Student: The target is the ArnR1-like winged helix-turn-helix domain-containing protein from Clostridium homopropionicum.

Target sequence: MVTELFLNEIYNRISYLAYLYENRTSSINYDKNRISVFNFNLLIKKGYIEVYEDNENKLVTITEKGIEFILSHIEDFKKVS

Starting binder: SSVLARYEGMSPEELADYLKKNEGAIRELVAAGEMTQELMDQLSNYMTEEDLDRFEEVQIEAAEAQ

Modelled complex:
């Protein structure tokens, strides 16, 4: 059973991935205001995002696996009842 | 905060190892209001994907039980 708190955490991760998907042609600096470190690390370990460090920058891009994940979930949420 | 004080001598890495082996301690920290976002963020650096999934599940279940 998925609890309300689990749904909120999943929504936050999907929202972040959607943001990266919309901007997938460029690398985005990590922004703690957009996602917690906990959720960020979870996405890295699941293989949905990749991180490249360039001097003081922590650049984030969505992976092919992450794109497949977000597109499947966007379709689930977009379904007309 | 008497619950977190039990682990005062542990580094975040040591605490992450302990908590993944002792899920009851996660529930106690949550019940005491001591599983802060800052602590969760620190611990996450030392957990695998499976550990993070399980940790989140236990933490959220304990929080909802409050």
């Amino acid at each position: 059973m998925v609890t309300e708190l689990f749904l909120n955490e999943i929504y936050n991760r999907i929202s972040y991935l959607a943001y990266l998907y919309e901007n997938r042609t460029s690398s985005i600096n990590y922004d703690k205001n957009r996602i917690s470190v906990f959720n960020f690390n979870l996405l890295i370990k699941k293989g949905y995002i990749e991180v490249y460090e360039d001097n003081e920058n922590k650049l984030v891009t969505i992976t092919e696996k992450g794109i497949e994940f977000i597109l499947s979930h966007i379709e689930d949420f977009k379904k007309v009842s | 905060s008497s619950v977190l004080a039990r682990y005062e001598g542990m580094s975040p890495e040591e605490l992450a190892d302990y908590l993944k082996k002792n899920e009851g301690a996660i529930r106690e920290l949550v019940a005491a209001g001591e599983m802060t976002q800052e602590l969760m963020d620190q611990l996450s650096n030392y957990m695998t994907e499976e550990d993070l999934d399980r940790f989140e599940e236990v933490q959220i279940e304990a929080a909802e039980a409050q």

Tutor: The structures and binding effects here are computed rather than measured, so they may be mistaken.

Student: What happens with asparagine in place of the binder's Ala32?

Tutor: It is predicted to diminish binding. Ala32, in helix 3, has no lasting contact with the target, and the variant has no reliable bound pose. The contacts don't explain this, though asparagine generally suits a helix less well than alanine.

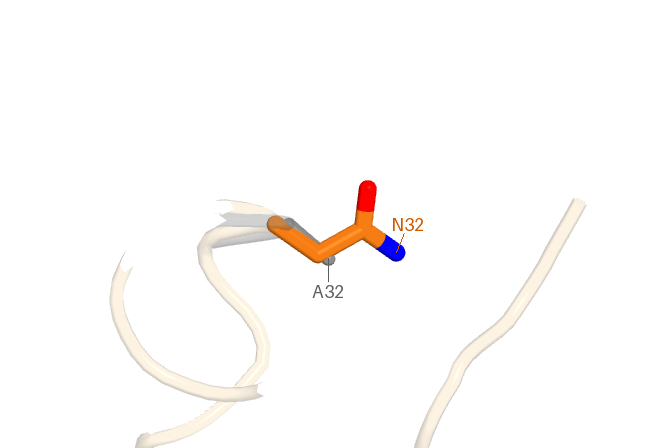
Asparagine in place of Ala32, with no target residue near enough to draw; close-ups show old side chains in gray, new ones in orange and target residues in blue. Throughout, dashed lines are the polar contacts of just the one model drawn; the text counts only contacts that most of the models share.

Student: And tyrosine in place of Gln37, in helix 4?

Tutor: That mutation is also predicted to diminish binding. The glutamine only grazes the target's Ser36 and Phe38, and with tyrosine the binder cannot be placed with confidence. A large, rigid ring may fit this edge poorly.

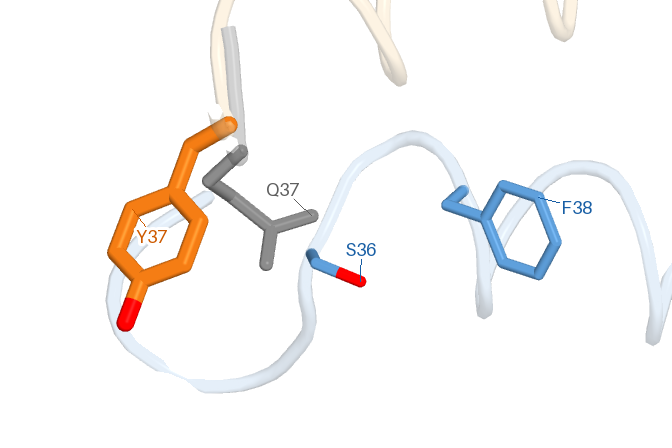
Tyrosine in place of Gln37, beside the target's Ser36 and Phe38.

Student: What about alanine in place of Ser44, further along that helix?

Tutor: Alanine is predicted to diminish binding. The serine rests against the target's Phe38 and hydrogen-bonds to its Asn41. The variant's pose is uncertain, but removing the hydroxyl plausibly costs that bond.

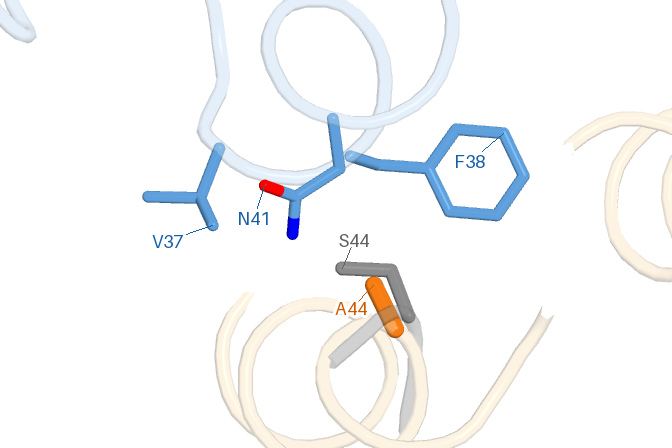
Alanine in place of Ser44, near the target's Val37, Phe38 and Asn41.

Student: How does glycine in place of Glu64 fare?

Tutor: It is predicted to diminish binding, so the starting design remains the reference. Glu64, late in helix 5, lies against the target's Leu5, and no dependable pose emerges with glycine. Losing the side chain may both remove that packing and loosen the helix end.

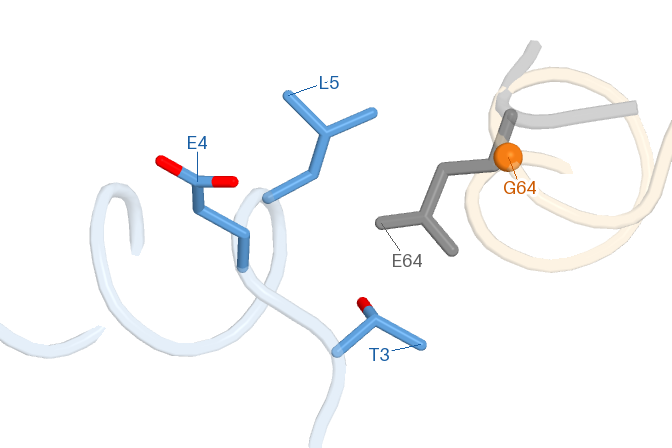
Glycine in place of Glu64, near the target's Thr3, Glu4 and Leu5.

Student: What does methionine in place of Glu57 do?

Tutor: It is predicted to boost binding greatly, and the variant becomes the reference. The glutamate, in helix 5, makes no consistent contact, whereas methionine packs against the target's Phe6. A flexible, nonpolar side chain probably covers that aromatic ring better than a charged one can.

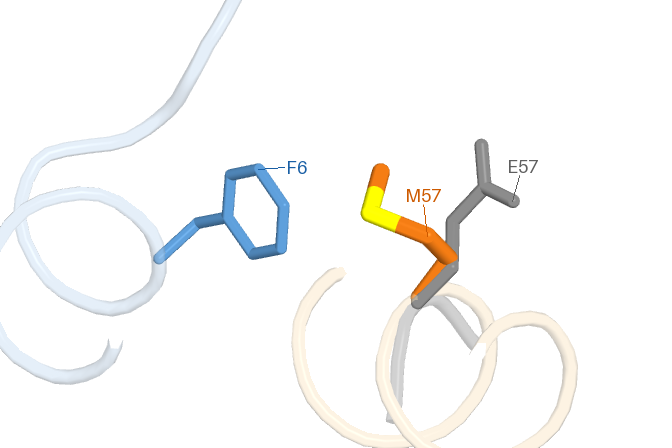
Methionine in place of Glu57, with the target's Phe6.

Student: With Met57 kept, what about glutamine in place of Asn45?

Tutor: Glutamine is predicted to diminish binding sharply. Asn45, in helix 4, hydrogen-bonds to the target's Asn41, while the variant has no trustworthy pose. The amide is retained but sits one carbon further out, which suggests that reach matters.

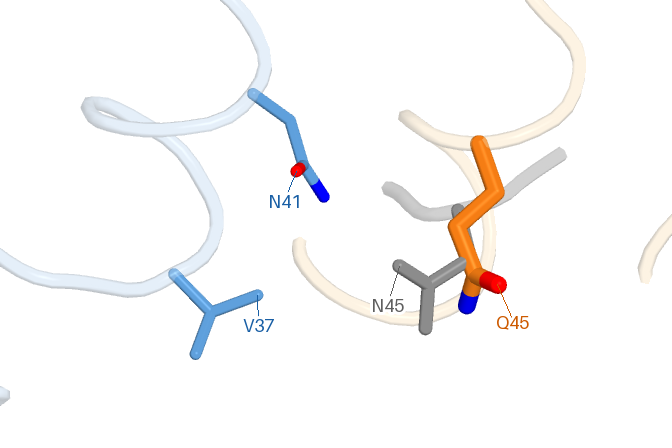
Glutamine in place of Asn45, near the target's Val37 and Asn41.

Student: And histidine in place of the same Asn45?

Tutor: This too is predicted to diminish binding sharply, again leaving the pose unresolved. Histidine can form hydrogen bonds, but its ring is bulkier and holds its polar atoms differently. Both replacements suggest that the bond to the target's Asn41 needs asparagine's particular geometry.

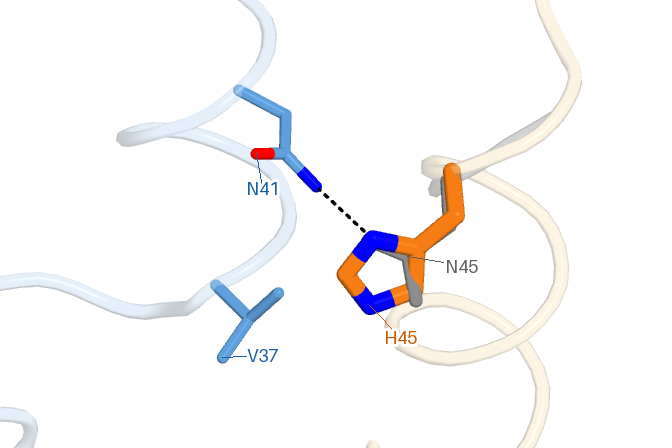
Histidine in place of Asn45, near the target's Val37 and Asn41.

Student: What comes of lysine in place of Ser44?

Tutor: The mutation is predicted to diminish binding by a wide margin. Serine's contacts with the target's Phe38 and Asn41 give way to an uncertain pose. Lysine may be too long and alanine cannot make a side-chain hydrogen bond, so the position appears to want something both small and polar.

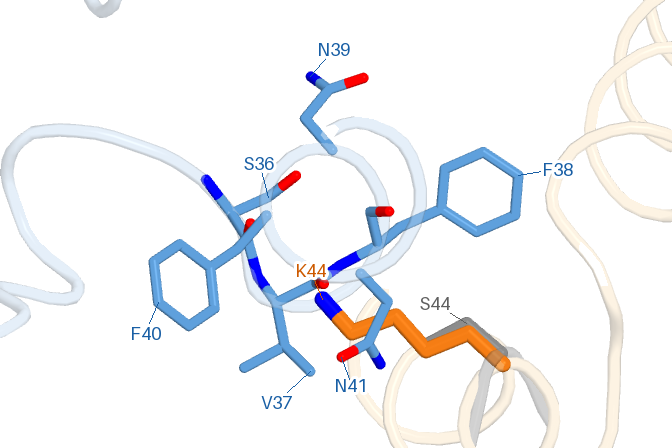
Lysine in place of Ser44, beside the target's stretch from Ser36 to Asn41.

Student: How about glutamine in place of Asp53, in helix 5?

Tutor: It is predicted to diminish binding substantially. The aspartate forms a salt bridge with the target's Lys46, and the variant finds no convincing pose. Neutral glutamine cannot supply that charge pairing, which is the likely cost, although it is also longer.

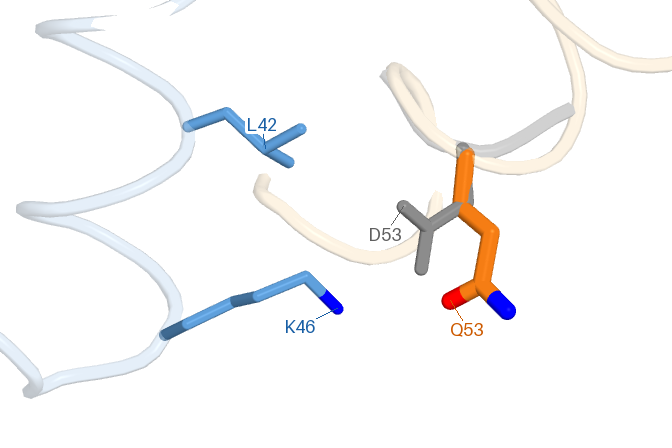
Glutamine in place of Asp53, near the target's Leu42 and Lys46.

Student: And tryptophan in place of Met40, in helix 4?

Tutor: Tryptophan is predicted to diminish binding heavily. Methionine nestles against the target's Phe38, but with tryptophan the arrangement of the complex is unclear. Both are hydrophobic, so the trouble may be fitting a broad, stiff double ring into the space.

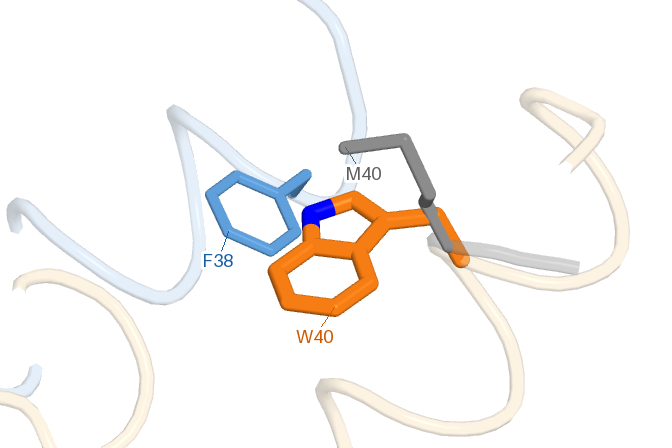
Tryptophan in place of Met40, with the target's Phe38.

Student: What happens with leucine in place of Ile60?

Tutor: Leucine is predicted to boost binding, and it joins Met57 in the reference. Both side chains pack from helix 5 against the target's Leu5 and Phe6. Elsewhere, the binder's Ser44 gains a backbone hydrogen bond to the target's Lys45. Leucine branches further from the backbone and favors helices more, so it may let the binder seat better against the same residues.

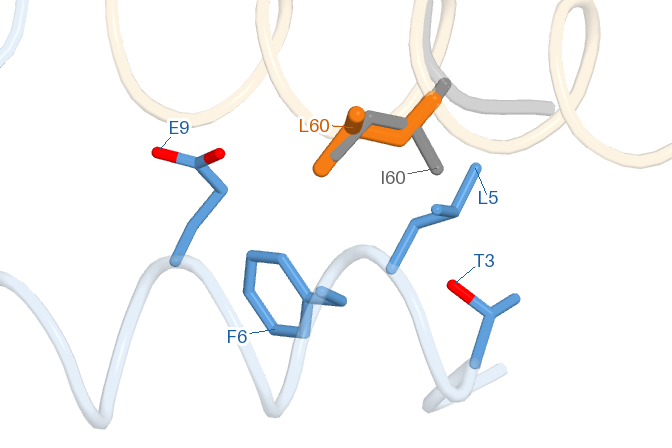
Leucine in place of Ile60, near the target's Thr3, Leu5, Phe6 and Glu9.

Student: What about threonine in place of Glu64?

Tutor: That is predicted to diminish binding markedly. In the current reference, the glutamate leans on the target's Thr3. Threonine meets the target's Leu5 instead, and the backbone bond between the binder's Ser44 and the target's Lys45 disappears. Threonine and glycine are both shorter than glutamate and poorer helix formers, and either trait could matter.

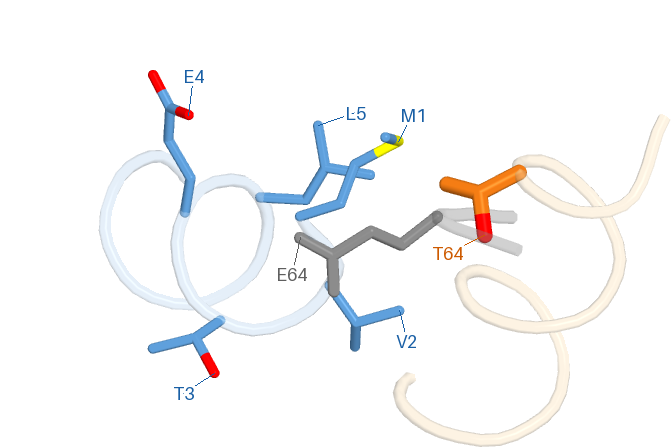
Threonine in place of Glu64, beside the target's stretch from Met1 to Leu5.

Student: How does phenylalanine in place of Glu56 do?

Tutor: It is predicted to diminish binding steeply. From helix 5, the glutamate packs against the target's Phe6 and Phe38 and forms a salt bridge with Arg13, though it also sits near the like-charged Glu9. The variant yields no reliable pose. Losing the salt bridge, or adding bulk, seems to outweigh any relief from repulsion.

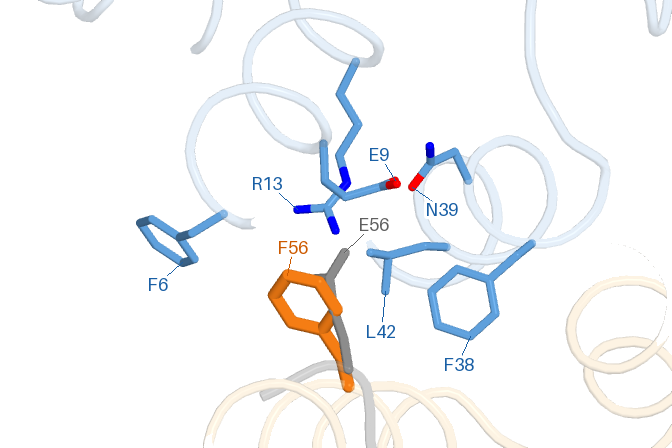
Phenylalanine in place of Glu56, with target residues including Phe6, Glu9, Arg13 and Phe38.

Student: And leucine in place of Met40?

Tutor: Binding is predicted to stay about the same, so the reference keeps methionine. Leucine only brushes the target's Phe38, where methionine packs against it, while the binder's Glu64 picks up contact with the target's Leu5. Taken with tryptophan, this suggests room for a medium-sized nonpolar side chain but not a very large one.

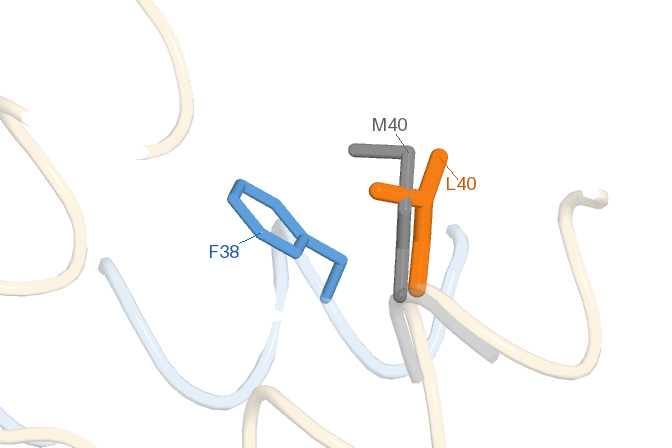
Leucine in place of Met40, with the target's Phe38.

Student: What does glycine in place of Gln59 do, within helix 5?

Tutor: Glycine is predicted to boost binding, and it is carried into the reference. Gln59 has no stable target contact and glycine just skims the target's Phe6, but the binder shifts its pose. Its Val30 and Met35 now pack against Phe6, and its Gln37 against the target's Leu5. The binder's Glu56 leaves the target's Phe6 and Phe38 and moves away from the like-charged Glu9.

Student: Doesn't glycine usually weaken a helix?

Tutor: It does, but here removing a side chain may open room for Phe6 to settle among nonpolar binder residues. The benefit seems to come from that rearrangement.

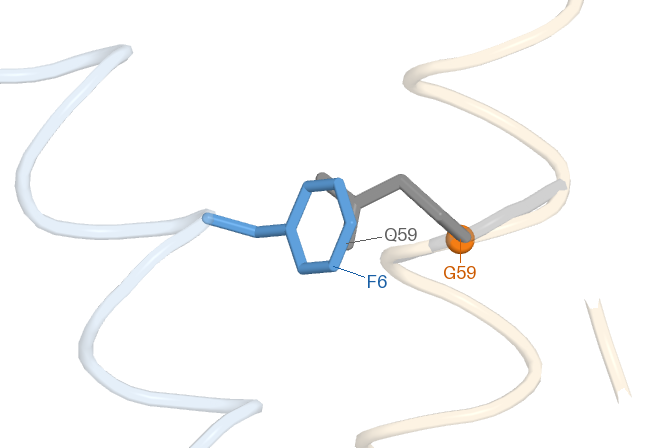
Glycine in place of Gln59, with the target's Phe6 and the old binder laid onto the new pose.

Student: What about serine in place of Asp41, in helix 4?

Tutor: Serine is predicted to diminish binding strongly. The aspartate lies near the target's like-charged Glu9, but it also packs on Val37 and hydrogen-bonds to the backbone of Phe38. No clear pose is found with serine, which may be too short, or too weak an acceptor, to maintain that bond.

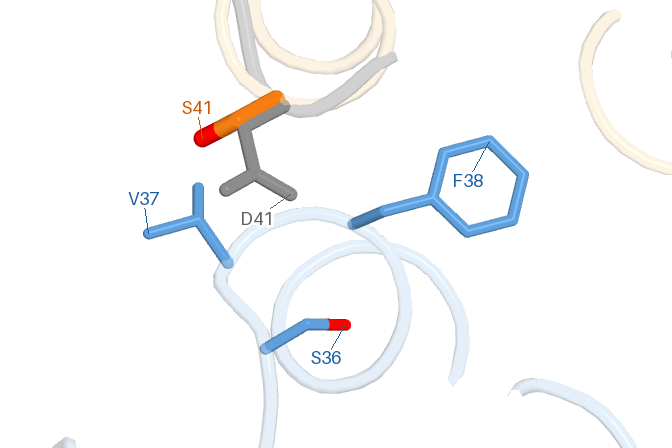
Serine in place of Asp41, near the target's Ser36, Val37 and Phe38.

Student: And glutamine in place of Glu14?

Tutor: It is predicted to leave binding essentially unchanged, and the reference stays. Neither residue at this helix 2 position keeps any contact with the target, so the charge probably matters little.

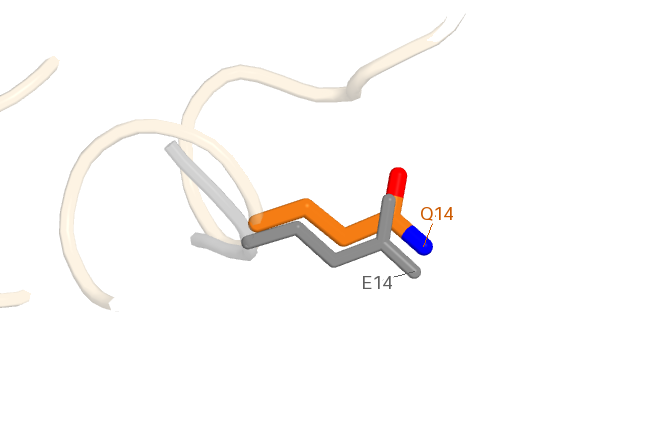
Glutamine in place of Glu14, with no target residue near enough to draw.

Student: Which design is best overall?

Tutor: The one carrying Met57, Gly59 and Leu60. It has a confidently modelled interface and is predicted to bind far better than the starting design.

Final binder: SSVLARYEGMSPEELADYLKKNEGAIRELVAAGEMTQELMDQLSNYMTEEDLDRFEMVGLEAAEAQ

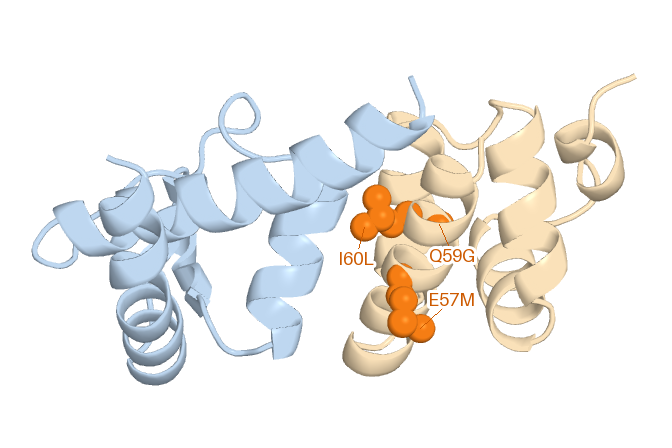
The final complex, with the target in pale blue, the binder in pale orange and the side chains that differ from the start as orange spheres.

Student: So what does this target want from a binder?

Tutor: The predictions favor nonpolar cover for the target's Leu5, Phe6 and Phe38. The binder's Val30, Met35 and Leu60 gather around Phe6, Leu52 and Phe55 meet Phe38, and Met40 touches all three. Leucine is favored over isoleucine at 60, and glycine at 59 appears to make room. Methionine is favored over glutamate at 57, although its contact with Phe6 does not persist in the final pose.

They also favor closely fitted polar partners: the binder's Asp41 for the target's Phe38 backbone, and its small Ser44 and Asn45 for the target's Asn41. Acidic side chains suit the basic patch, with the binder's Glu49 and Asp53 pairing with the target's Lys46, and its Glu56 with Arg13.

The predictions argue against bulky rings at binder positions 37, 40 and 56, short helix-weakening residues at 64, and asparagine at 32. Above all, they discourage removing the charge at 53 or 56 and reshaping the hydrogen-bonding side chains at 41, 44 and 45, even with a similar residue.